Reading a nanobody interface on a Mucor Man1/Src1-like domain, one mutant at a time

Lys75 is the residue to notice first on this target, the Man1/Src1-like C-terminal domain-containing protein from Mucor. It is a positive charge on a strand, with the acidic Asp68 and Glu86 close by. Next to this charged patch lie the nonpolar Met77 and Phe84, and a helix adds Gln61, Leu64 and Glu65. A binder must therefore satisfy charges of both signs and also cover a greasy strip.

The binder is a nanobody, which meets the target mainly through three loops, CDR1, CDR2 and CDR3. Both chains are numbered sequentially from the first residue shown, not by an antibody scheme. Every structure and every change in binding described here is computed; nothing has been measured in a laboratory.

Target sequence: MNYRYTLKINALMHDIIVELQTKRERHVKYPHVYPSAAVSATHIRSTIVNPTQLSTFEDWQCVLERLDAHPLLRKSMKEEKGDFIEYWEILI
Starting nanobody: QVKLEESGGGLVQAGGSLRLSCAASERPENFYRMAWFRQAPGAEREFVAVIEKNGGSTYYADSVKGRFTISRDNAKVTVYLQMNNLKREDTAVYFCAVQPRPSTGVRREYFDYWGQGTQVTVSS

Folding the sequences together gives this model.
Amino acid sequence: MNYRYTLKINALMHDIIVELQTKRERHVKYPHVYPSAAVSATHIRSTIVNPTQLSTFEDWQCVLERLDAHPLLRKSMKEEKGDFIEYWEILI
Amino acid sequence: QVKLEESGGGLVQAGGSLRLSCAASERPENFYRMAWFRQAPGAEREFVAVIEKNGGSTYYADSVKGRFTISRDNAKVTVYLQMNNLKREDTAVYFCAVQPRPSTGVRREYFDYWGQGTQVTVSS
Repeated sequence: MNYRYTLKINALMHDIIVELQTKRERHVKYPHVYPSAAVSATHIRSTIVNPTQLSTFEDWQCVLERLDAHPLLRKSMKEEKGDFIEYWEILI
Repeated sequence: QVKLEESGGGLVQAGGSLRLSCAASERPENFYRMAWFRQAPGAEREFVAVIEKNGGSTYYADSVKGRFTISRDNAKVTVYLQMNNLKREDTAVYFCAVQPRPSTGVRREYFDYWGQGTQVTVSS
């Protein structure tokens, strides 16, 4: 992975972390309006990683690996019509 | 190229137990996820259980939670499905599958490699 590609993935990760922090704050402040701090992987991909169609499937796979390795993130799964969708939240 | 071979299927009475095995051509920790799916006659292939590379986290379909346990042998290229308290609705062909790289979740479309399946039949 070259230097420019690493910068791209780091920027995407920054945006994802900001979104997860926002969801955590909303959940803490208004838990009956925002009953969960978790965000689906589908939502993250569509709204943050690929909003302008500039990212590739390989970019998404790299992001997922970074999410898995992040010490402050927790993954959960939600069953939706026989499939399981990954959900991510930040613990702080 | 990953090769998968299931074994351990058979006929069992309701309330009984079976242990399925899946032999892989590569070590399980090389794959992002290994899973069991099942397919009853006339139905779509459905998710049963999954074990992840990192931390060995496991997830189960609600219909098998508390009765089935997925595990792996880190020293060998084998993944297991322990099935307890079997019910007639568990009757199906059980498939081992591998997801080599990350994806958005657990769906049959995200698994690139599949075994040929092993039949489990639960009788009265």

Each mutant is compared with the incumbent, the best design so far, which at first is the starting nanobody. In it, the binder's Arg33 (CDR1) pairs with the target's Glu86, and Thr104 (CDR3) packs against Ala41. For a short answer, what is the expected effect of Arg33→Thr + Thr104→Lys on binding? It is expected to diminish binding, and by a large margin, so the incumbent stays. Arg33 forms a salt bridge with Glu86 despite sitting near the like-charged Lys75, while Thr104 also shares a backbone hydrogen bond with Glu86. For the mutant, the model settles on no reliable placement of either new side chain. Threonine carries no charge to pair with Glu86, which probably contributes.

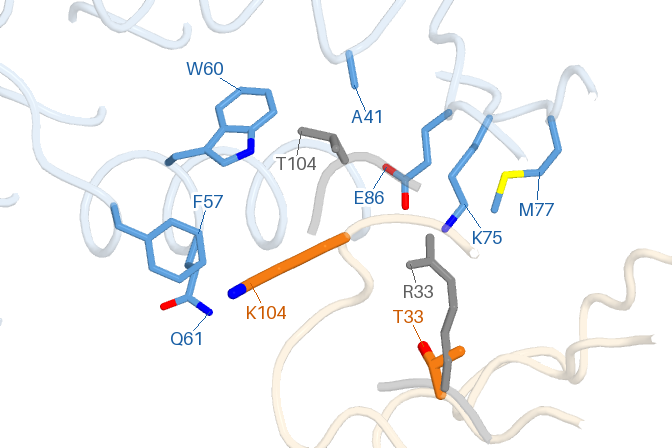
Arg33→Thr + Thr104→Lys laid onto the earlier design's pose, with the old side chains gray, the new ones orange and target residues including Ala41, Trp60, Lys75 and Glu86 blue. Dashes in these pictures mark polar contacts in a single prediction; the text goes by what most predictions agree on, which may be fewer bonds.

Now take Ser57 in CDR2, which has no steady target contact, and Val106 in CDR3, which packs on the target's Phe84. What is the effect of Ser57→Asp + Val106→Ile on binding? Positive, by prediction, and both replacements are carried forward. Asp57 still finds no steady contact. Ile106 keeps the backbone pairing with Phe84 and packs on Met77 as well as Phe84. The larger nonpolar side chain plausibly helps, though the pair was not separated.

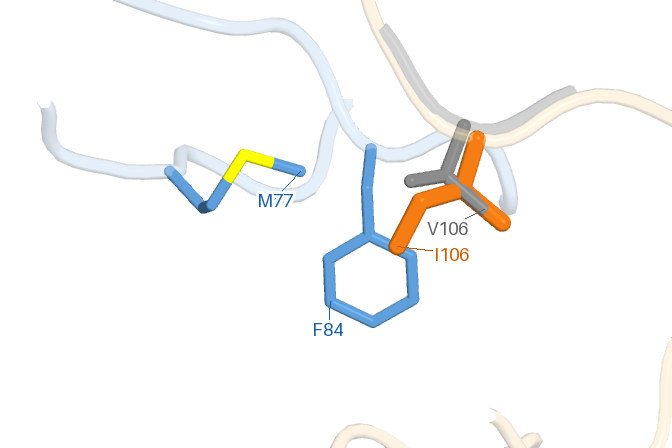
Val106→Ile beside the target's Met77 and Phe84.

Tyr59, in CDR2, packs on Met77 and Phe84. Does Arg33→Ala + Tyr59→Trp make this nanobody a weaker binder of the target? Yes, much weaker, according to the prediction, and the incumbent is kept. Trp59 packs on the same two residues, but Ala33 has no steady contact, so the salt bridge to Glu86 is gone. Tyr32 also lets go of Asp68 and Lys75, and hydrogen-bonds to Glu86 instead. The lost charge pairing is a likely part of the cost, but the mutant cannot clear Trp59 of blame.

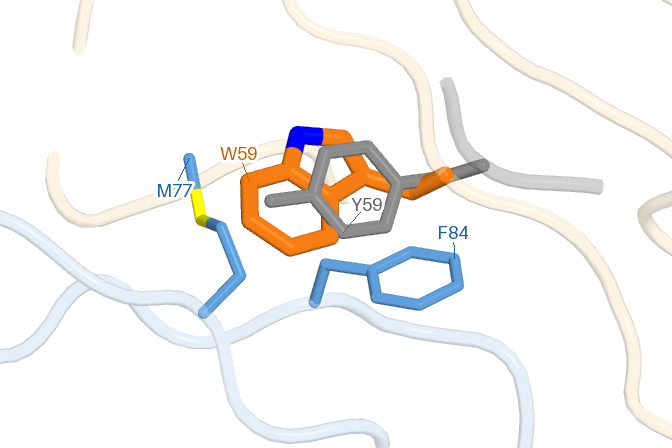
Tyr59→Trp beside the target's Met77 and Phe84.

Tyr32, in CDR1, hydrogen-bonds to Asp68 and Lys75 and packs on Asp68. How does binding shift, if at all, with the Tyr32→Arg + Ile106→Leu mutant? It is predicted to shift downward, a long way, and neither replacement is kept. The incumbent's Ile106 packs on Met77 and Phe84, but in the mutant neither Arg32 nor Leu106 has a dependable modelled position. An arginine at 32 would bring positive charge toward Lys75, a possible drawback. The contacts cannot say how much Leu106 adds to the loss.

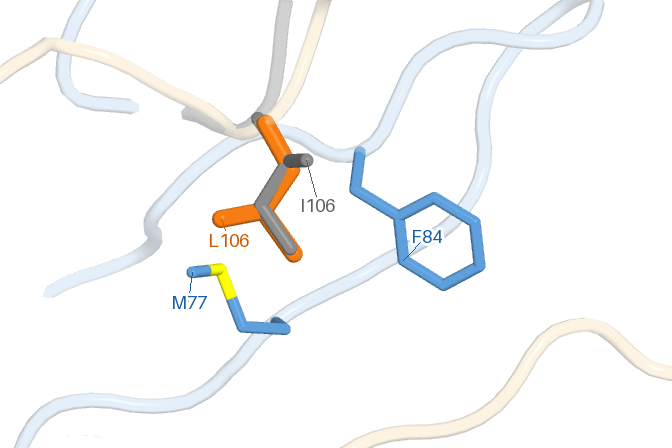
Ile106→Leu beside the target's Met77 and Phe84.

At the tip of CDR3, Arg101 forms salt bridges with Glu58 and Glu65, and its neighbor Pro102 packs on Leu64 and Glu65. Does Arg101→Phe + Pro102→Val leave the binding affinity intact? No, affinity is predicted to drop, so the incumbent remains. Phe101 moves to Phe57 and both salt bridges vanish. Val102 packs on Trp60, Gln61 and Leu64 but loses the backbone hydrogen bond to Gln61, and Tyr32 loses its contacts with Asp68 and Lys75. An uncharged ring cannot replace arginine's pairing with two acids, which probably matters here.

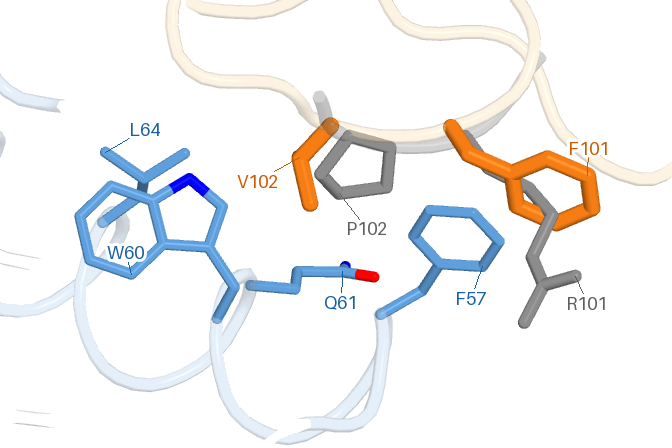
Arg101→Phe + Pro102→Val, with the old binder laid onto the new pose, near the target's Phe57, Trp60, Gln61 and Leu64.

Is the Tyr59→Asp + Pro102→Val mutant predicted to bind the target more strongly? No, it appears to bind far more weakly, and the incumbent does not change. Tyr59 had been packing on Met77 and Phe84, and Pro102 on Leu64 and Glu65, with a backbone hydrogen bond to Gln61. The model is unsure where either new side chain goes. A negative charge is a poor match for the nonpolar surface under position 59, which may explain much of the loss.

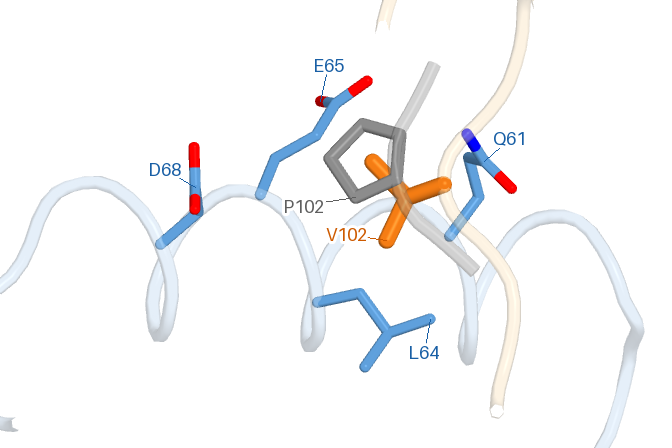
Pro102→Val near the target's Gln61, Leu64, Glu65 and Asp68.

Ser103 sits in CDR3 and makes only slight contact with Leu64 and Glu86. What, briefly, is the expected effect of Tyr32→Ile + Ser103→Lys on binding? It is expected to diminish binding severely, and the incumbent stands. Ile32 has no steady contact, so the links to Asp68 and Lys75 disappear. Lys103 packs on Phe57, while Arg101 loses its salt bridges to Glu58 and Glu65 and its packing on Gln61. Isoleucine's nonpolar side chain cannot make the hydrogen bonds tyrosine made, a likely contributor.

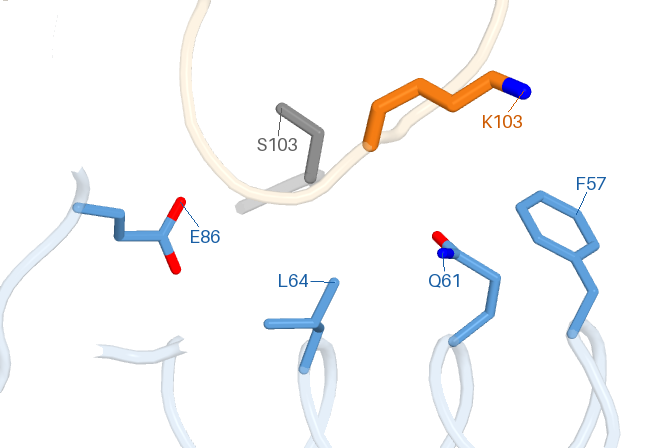
Ser103→Lys near the target's Phe57, Gln61, Leu64 and Glu86.

In the incumbent, Thr104 packs on Ala41 and Trp60 and shares a backbone pairing with Glu86, while Arg107, also in CDR3, lies against Asp83. What is the effect of Thr104→Lys + Arg107→Thr on binding? Negative, and strongly so in the prediction; both original residues stay. Neither replacement has a trustworthy modelled position, so no new contacts can be read. Losing the positive charge beside Asp83 is a plausible cost, but Lys104 may be just as much to blame.

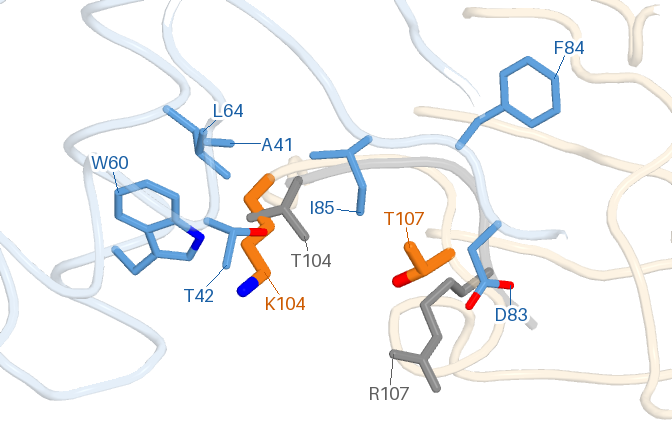
Thr104→Lys + Arg107→Thr near the target's Ala41, Trp60, Asp83 and Ile85.

Does Arg101→His + Ser103→Pro make this nanobody a weaker binder? Yes, much weaker by prediction, and the incumbent holds. Arg101 had been bridging to Glu58 and Glu65 and packing on Gln61; Ser103 had little contact to lose. Neither new residue is placed with confidence. Histidine is shorter than arginine and often uncharged, so it is probably a poorer partner for the two glutamates. The share owed to Pro103 remains open.

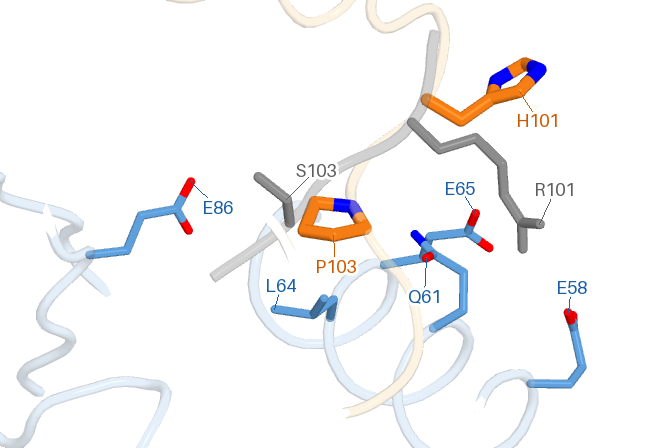
Arg101→His + Ser103→Pro laid onto the earlier design's pose, near the target's Glu58, Gln61, Leu64, Glu65 and Glu86.

Gly105, in CDR3, only grazes the strand residues Met77, Phe84, Ile85 and Glu86. How does binding shift, if at all, with Tyr32→Val + Gly105→His? The predicted shift is downward, and the incumbent is retained. His105 gains packing on Asp83 and Ile85, and Thr104 exchanges packing on Trp60 for a hydrogen bond to it. Val32, however, has only a faint touch on Asp68. As a small nonpolar residue it cannot replace tyrosine's hydrogen bonds, which probably outweighs the gains.

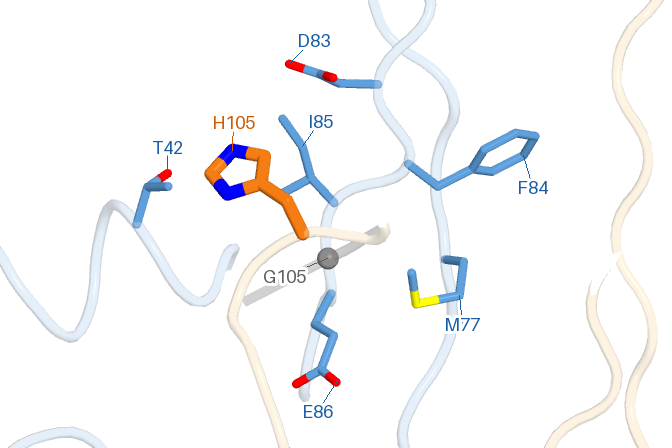
Gly105→His near the target's Met77, Asp83, Phe84, Ile85 and Glu86.

Asn54, in CDR2, has only marginal contact with Asp68. Does Asn54→His + Gly105→Ala leave the binding affinity intact? No, affinity is predicted to increase, and both replacements join the incumbent. His54 hydrogen-bonds to Asp68 and packs on it, Ala105 packs on Ile85, and Lys53 gains a salt bridge with Asp68. Tyr32 shifts its hydrogen bond from Asp68 to Glu86 and packs there. The added contact at both sites may well explain the gain, but the credit cannot be divided.

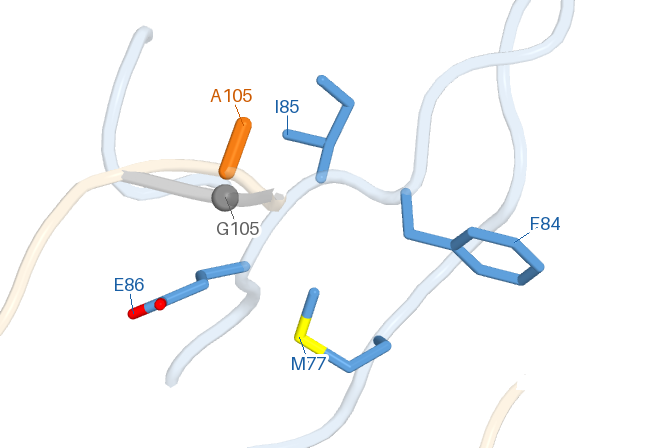
Gly105→Ala near the target's Met77, Phe84, Ile85 and Glu86.

Is the Arg101→Tyr + Pro102→Phe mutant predicted to bind the target more strongly? No, it appears to bind more weakly, so the incumbent goes on unaltered. Phe102 keeps the backbone hydrogen bond to Gln61 and packs on Gln61, Leu64, Glu65 and Asp68, more than proline did. Tyr101, though, packs on Phe57 and gives up both salt bridges, and Tyr32 loses its contacts with Asp68 and Glu86. The missing positive charge at 101 is again a reasonable suspect.

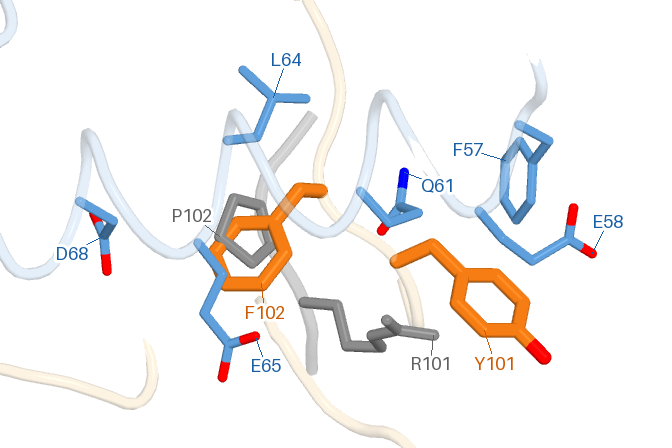
Arg101→Tyr + Pro102→Phe near the target's Phe57, Glu58, Gln61, Leu64, Glu65 and Asp68.

Gly55, in CDR2, has no steady target contact. What, in short, is the expected effect of Gly55→Val + Tyr59→Asp on binding? It is expected to diminish binding by a wide margin, and the incumbent keeps both original residues. Val55 still finds no contact. Asp59 remains packed on Met77 and Phe84, while His54 loses its packing on Asp68. Contact alone evidently does not secure a good prediction: a charged side chain against two nonpolar residues is probably unfavorable.

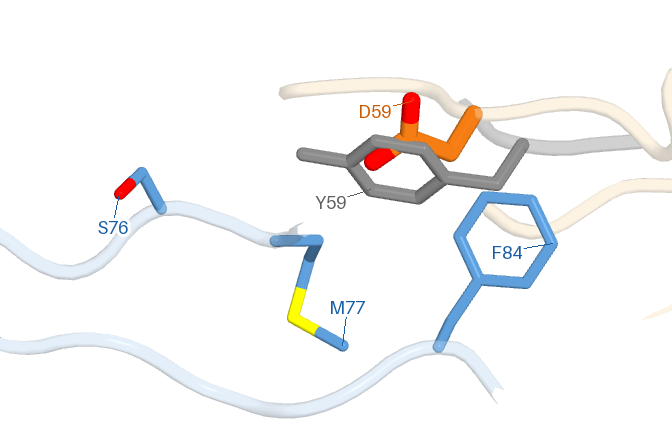
Tyr59→Asp near the target's Ser76, Met77 and Phe84.

What is the effect of Tyr59→Trp + Ala105→Ser on binding? Negative, with a large predicted loss, and the incumbent is unchanged. Tyr59 had packed on Met77 and Phe84, and Ala105 on Ile85; the model gives no firm position for either replacement. Tryptophan is bulkier than tyrosine and may fit this spot poorly, but the contacts do not settle the matter, and Ser105 could share the blame.

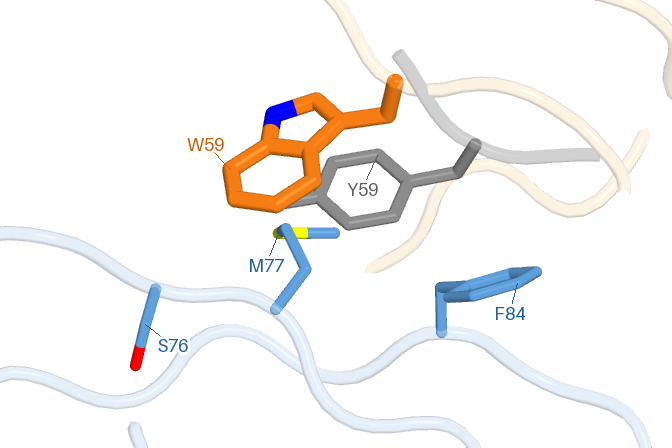
Tyr59→Trp near the target's Ser76, Met77 and Phe84.

Does Lys53→Arg + Gly55→Val make this nanobody a weaker binder? No, binding is predicted to be about unchanged, and with no gain the replacements are not carried forward. Arg53, in CDR2, keeps lysine's salt bridge to Asp68 and adds one to Glu65, while Val55 makes no steady contact. Since arginine preserves the positive charge, a similar result is reasonable, though a small gain and a small loss could also be cancelling.

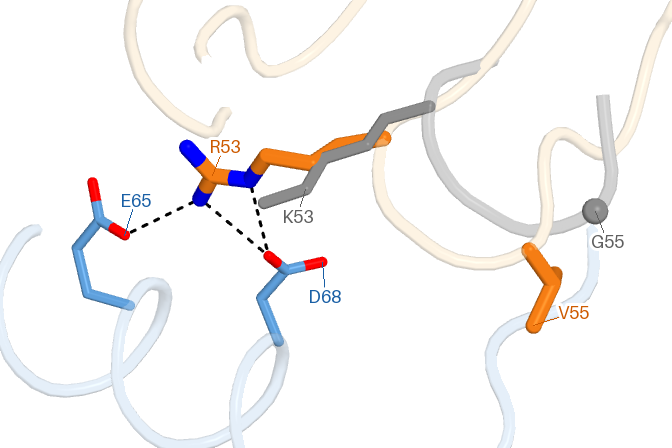
Lys53→Arg + Gly55→Val near the target's Glu65 and Asp68.

Glu52, in CDR2, forms a salt bridge with Lys75 but also lies close to the like-charged Glu86. How does binding shift, if at all, with Glu52→Gln + Ala105→Tyr? By prediction it barely shifts, and the incumbent stays. Gln52 has only slight contact with Met77 and Glu86, so the salt bridge is lost. Tyr105 packs on Thr42, Asp83 and Ile85, where alanine reached only Ile85, and Tyr59 gains a hydrogen bond to the backbone of Met77. The larger aromatic contact may be offsetting the lost charge pair.

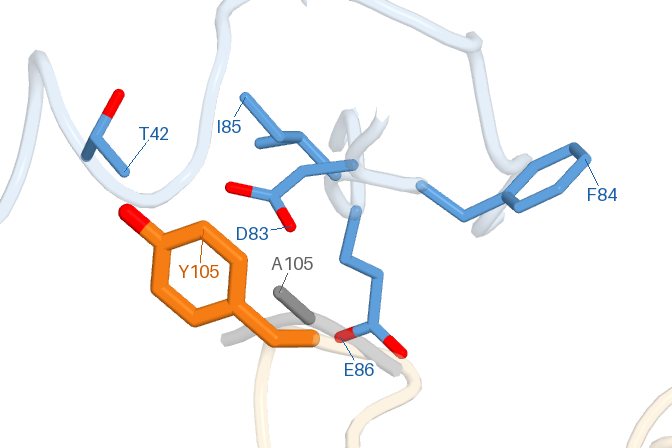
Ala105→Tyr near the target's Thr42, Asp83, Phe84, Ile85 and Glu86.

Does Tyr59→Phe + Thr104→Ile leave the binding affinity intact? No, affinity is predicted to drop, and the incumbent persists. Phe59 packs on Met77 and Phe84 just as tyrosine did. Ile104 keeps its packing on Ala41 and Trp60 and its backbone pairing with Glu86, losing only the packing on Leu64. Both replacements remove a hydroxyl group, and that lost polarity may matter, but the contacts change too little to explain the drop.

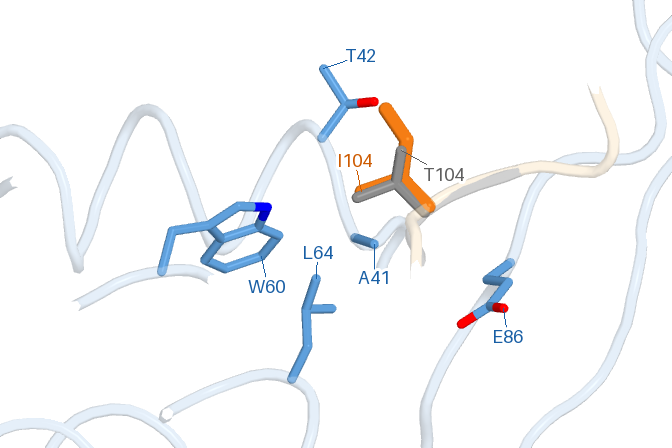
Thr104→Ile near the target's Ala41, Thr42, Trp60, Leu64 and Glu86.

Is the Tyr59→Trp + Arg101→Leu mutant predicted to bind the target more strongly? No, it appears to bind far more weakly, and the incumbent is kept. Trp59 now packs on Lys75, Ser76 and Met77 and no longer on Phe84. Leu101 packs on Phe57, without the salt bridges to Glu58 and Glu65, and Tyr32 loses Asp68 and Glu86. New packing by Pro102 and Thr104 does not make up for this. Leucine's lack of charge is a likely part of the loss.

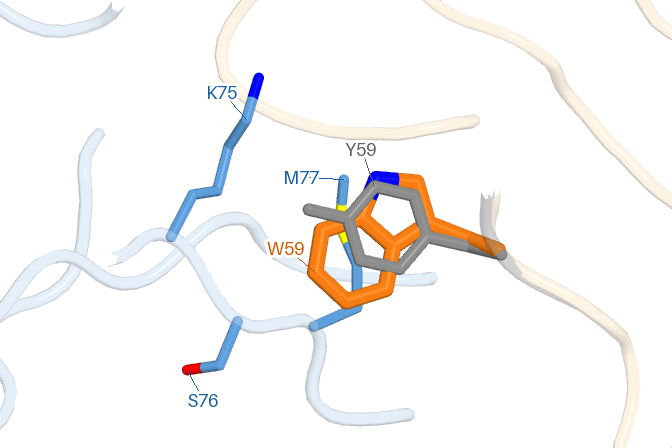
Tyr59→Trp, with the old binder laid onto the new pose, near the target's Lys75, Ser76 and Met77.

What, for short, is the expected effect of Lys53→Arg + Ala105→Tyr on binding? It is expected to enhance binding, and both replacements are adopted. Arg53 keeps the salt bridge with Asp68. Tyr105 packs on Asp83 as well as Ile85, Tyr59 gains a hydrogen bond to the backbone of Met77, and Thr104 trades packing on Trp60 for a hydrogen bond to it. The broader reach of tyrosine over alanine is the likelier source of the gain, though the mutant does not isolate it.

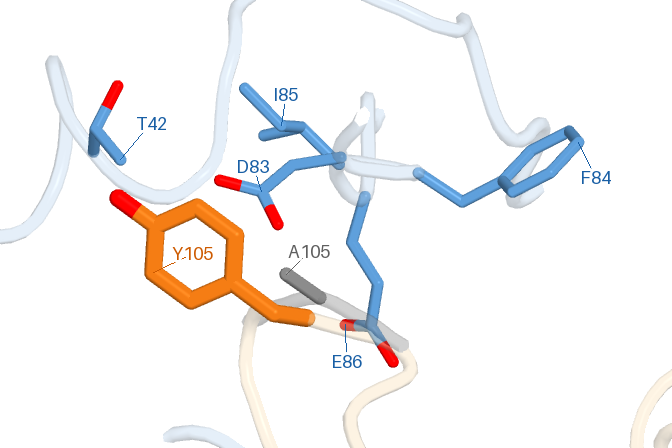
Ala105→Tyr near the target's Thr42, Asp83, Phe84, Ile85 and Glu86.

This mutant is the best design overall, and its predicted binding is far better than that of the starting nanobody. It differs from the start by Lys53→Arg, Asn54→His, Ser57→Asp, Gly105→Tyr and Val106→Ile.

Best design: QVKLEESGGGLVQAGGSLRLSCAASERPENFYRMAWFRQAPGAEREFVAVIERHGGDTYYADSVKGRFTISRDNAKVTVYLQMNNLKREDTAVYFCAVQPRPSTYIRREYFDYWGQGTQVTVSS

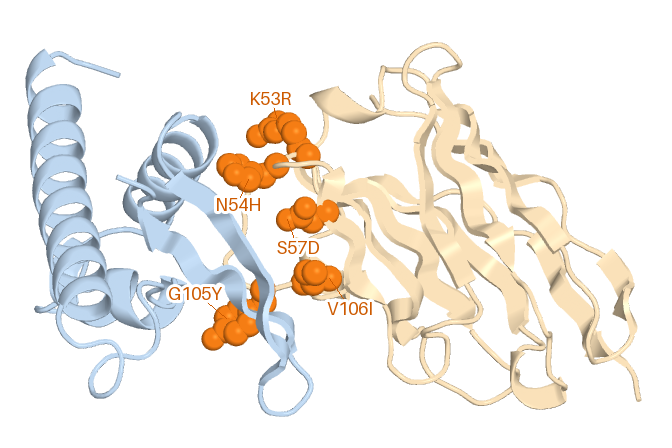
The whole final complex, with the target pale blue, the binder pale orange and the side chains that differ from the start shown as orange spheres.

What, then, does this target want from a binder? The predictions favor positive charge opposite its acids: Arg33 for Glu86, Arg53 for Asp68, Arg101 for Glu65 and Arg107 for Asp83. Uncharged replacements at 33 and 101, and histidine at 101, all came in losing mutants, as did the single replacement tried at 107. At 53, lysine and arginine both pair with Asp68. Glu52 answers Lys75, but its loss was tolerated alongside Tyr105, so its value is uncertain.

Position 32 favors tyrosine, which can both pack and hydrogen-bond around Asp68, Lys75 and Glu86; arginine, isoleucine and valine all fared worse in company. Position 59 also favors tyrosine over Met77 and Phe84. Aspartate and tryptophan each came with large losses whenever they were tried there, and phenylalanine with a smaller one. Position 106 suits a nonpolar isoleucine, while leucine's own effect is unresolved.

At 105, alanine and then tyrosine appeared in improved designs, which suggests that added contact with Ile85, and then Asp83, is useful. His54 offers Asp68 both a hydrogen bond and packing. Keeping Pro102 and Thr104 is the cautious choice, since every mutant that changed either did worse, though never with that change alone. Asp57 touches nothing steadily, so its contribution is unknown. The main things to avoid are removing the arginines that face acids, putting a negative charge over Met77 and Phe84, and judging a replacement by its contact alone.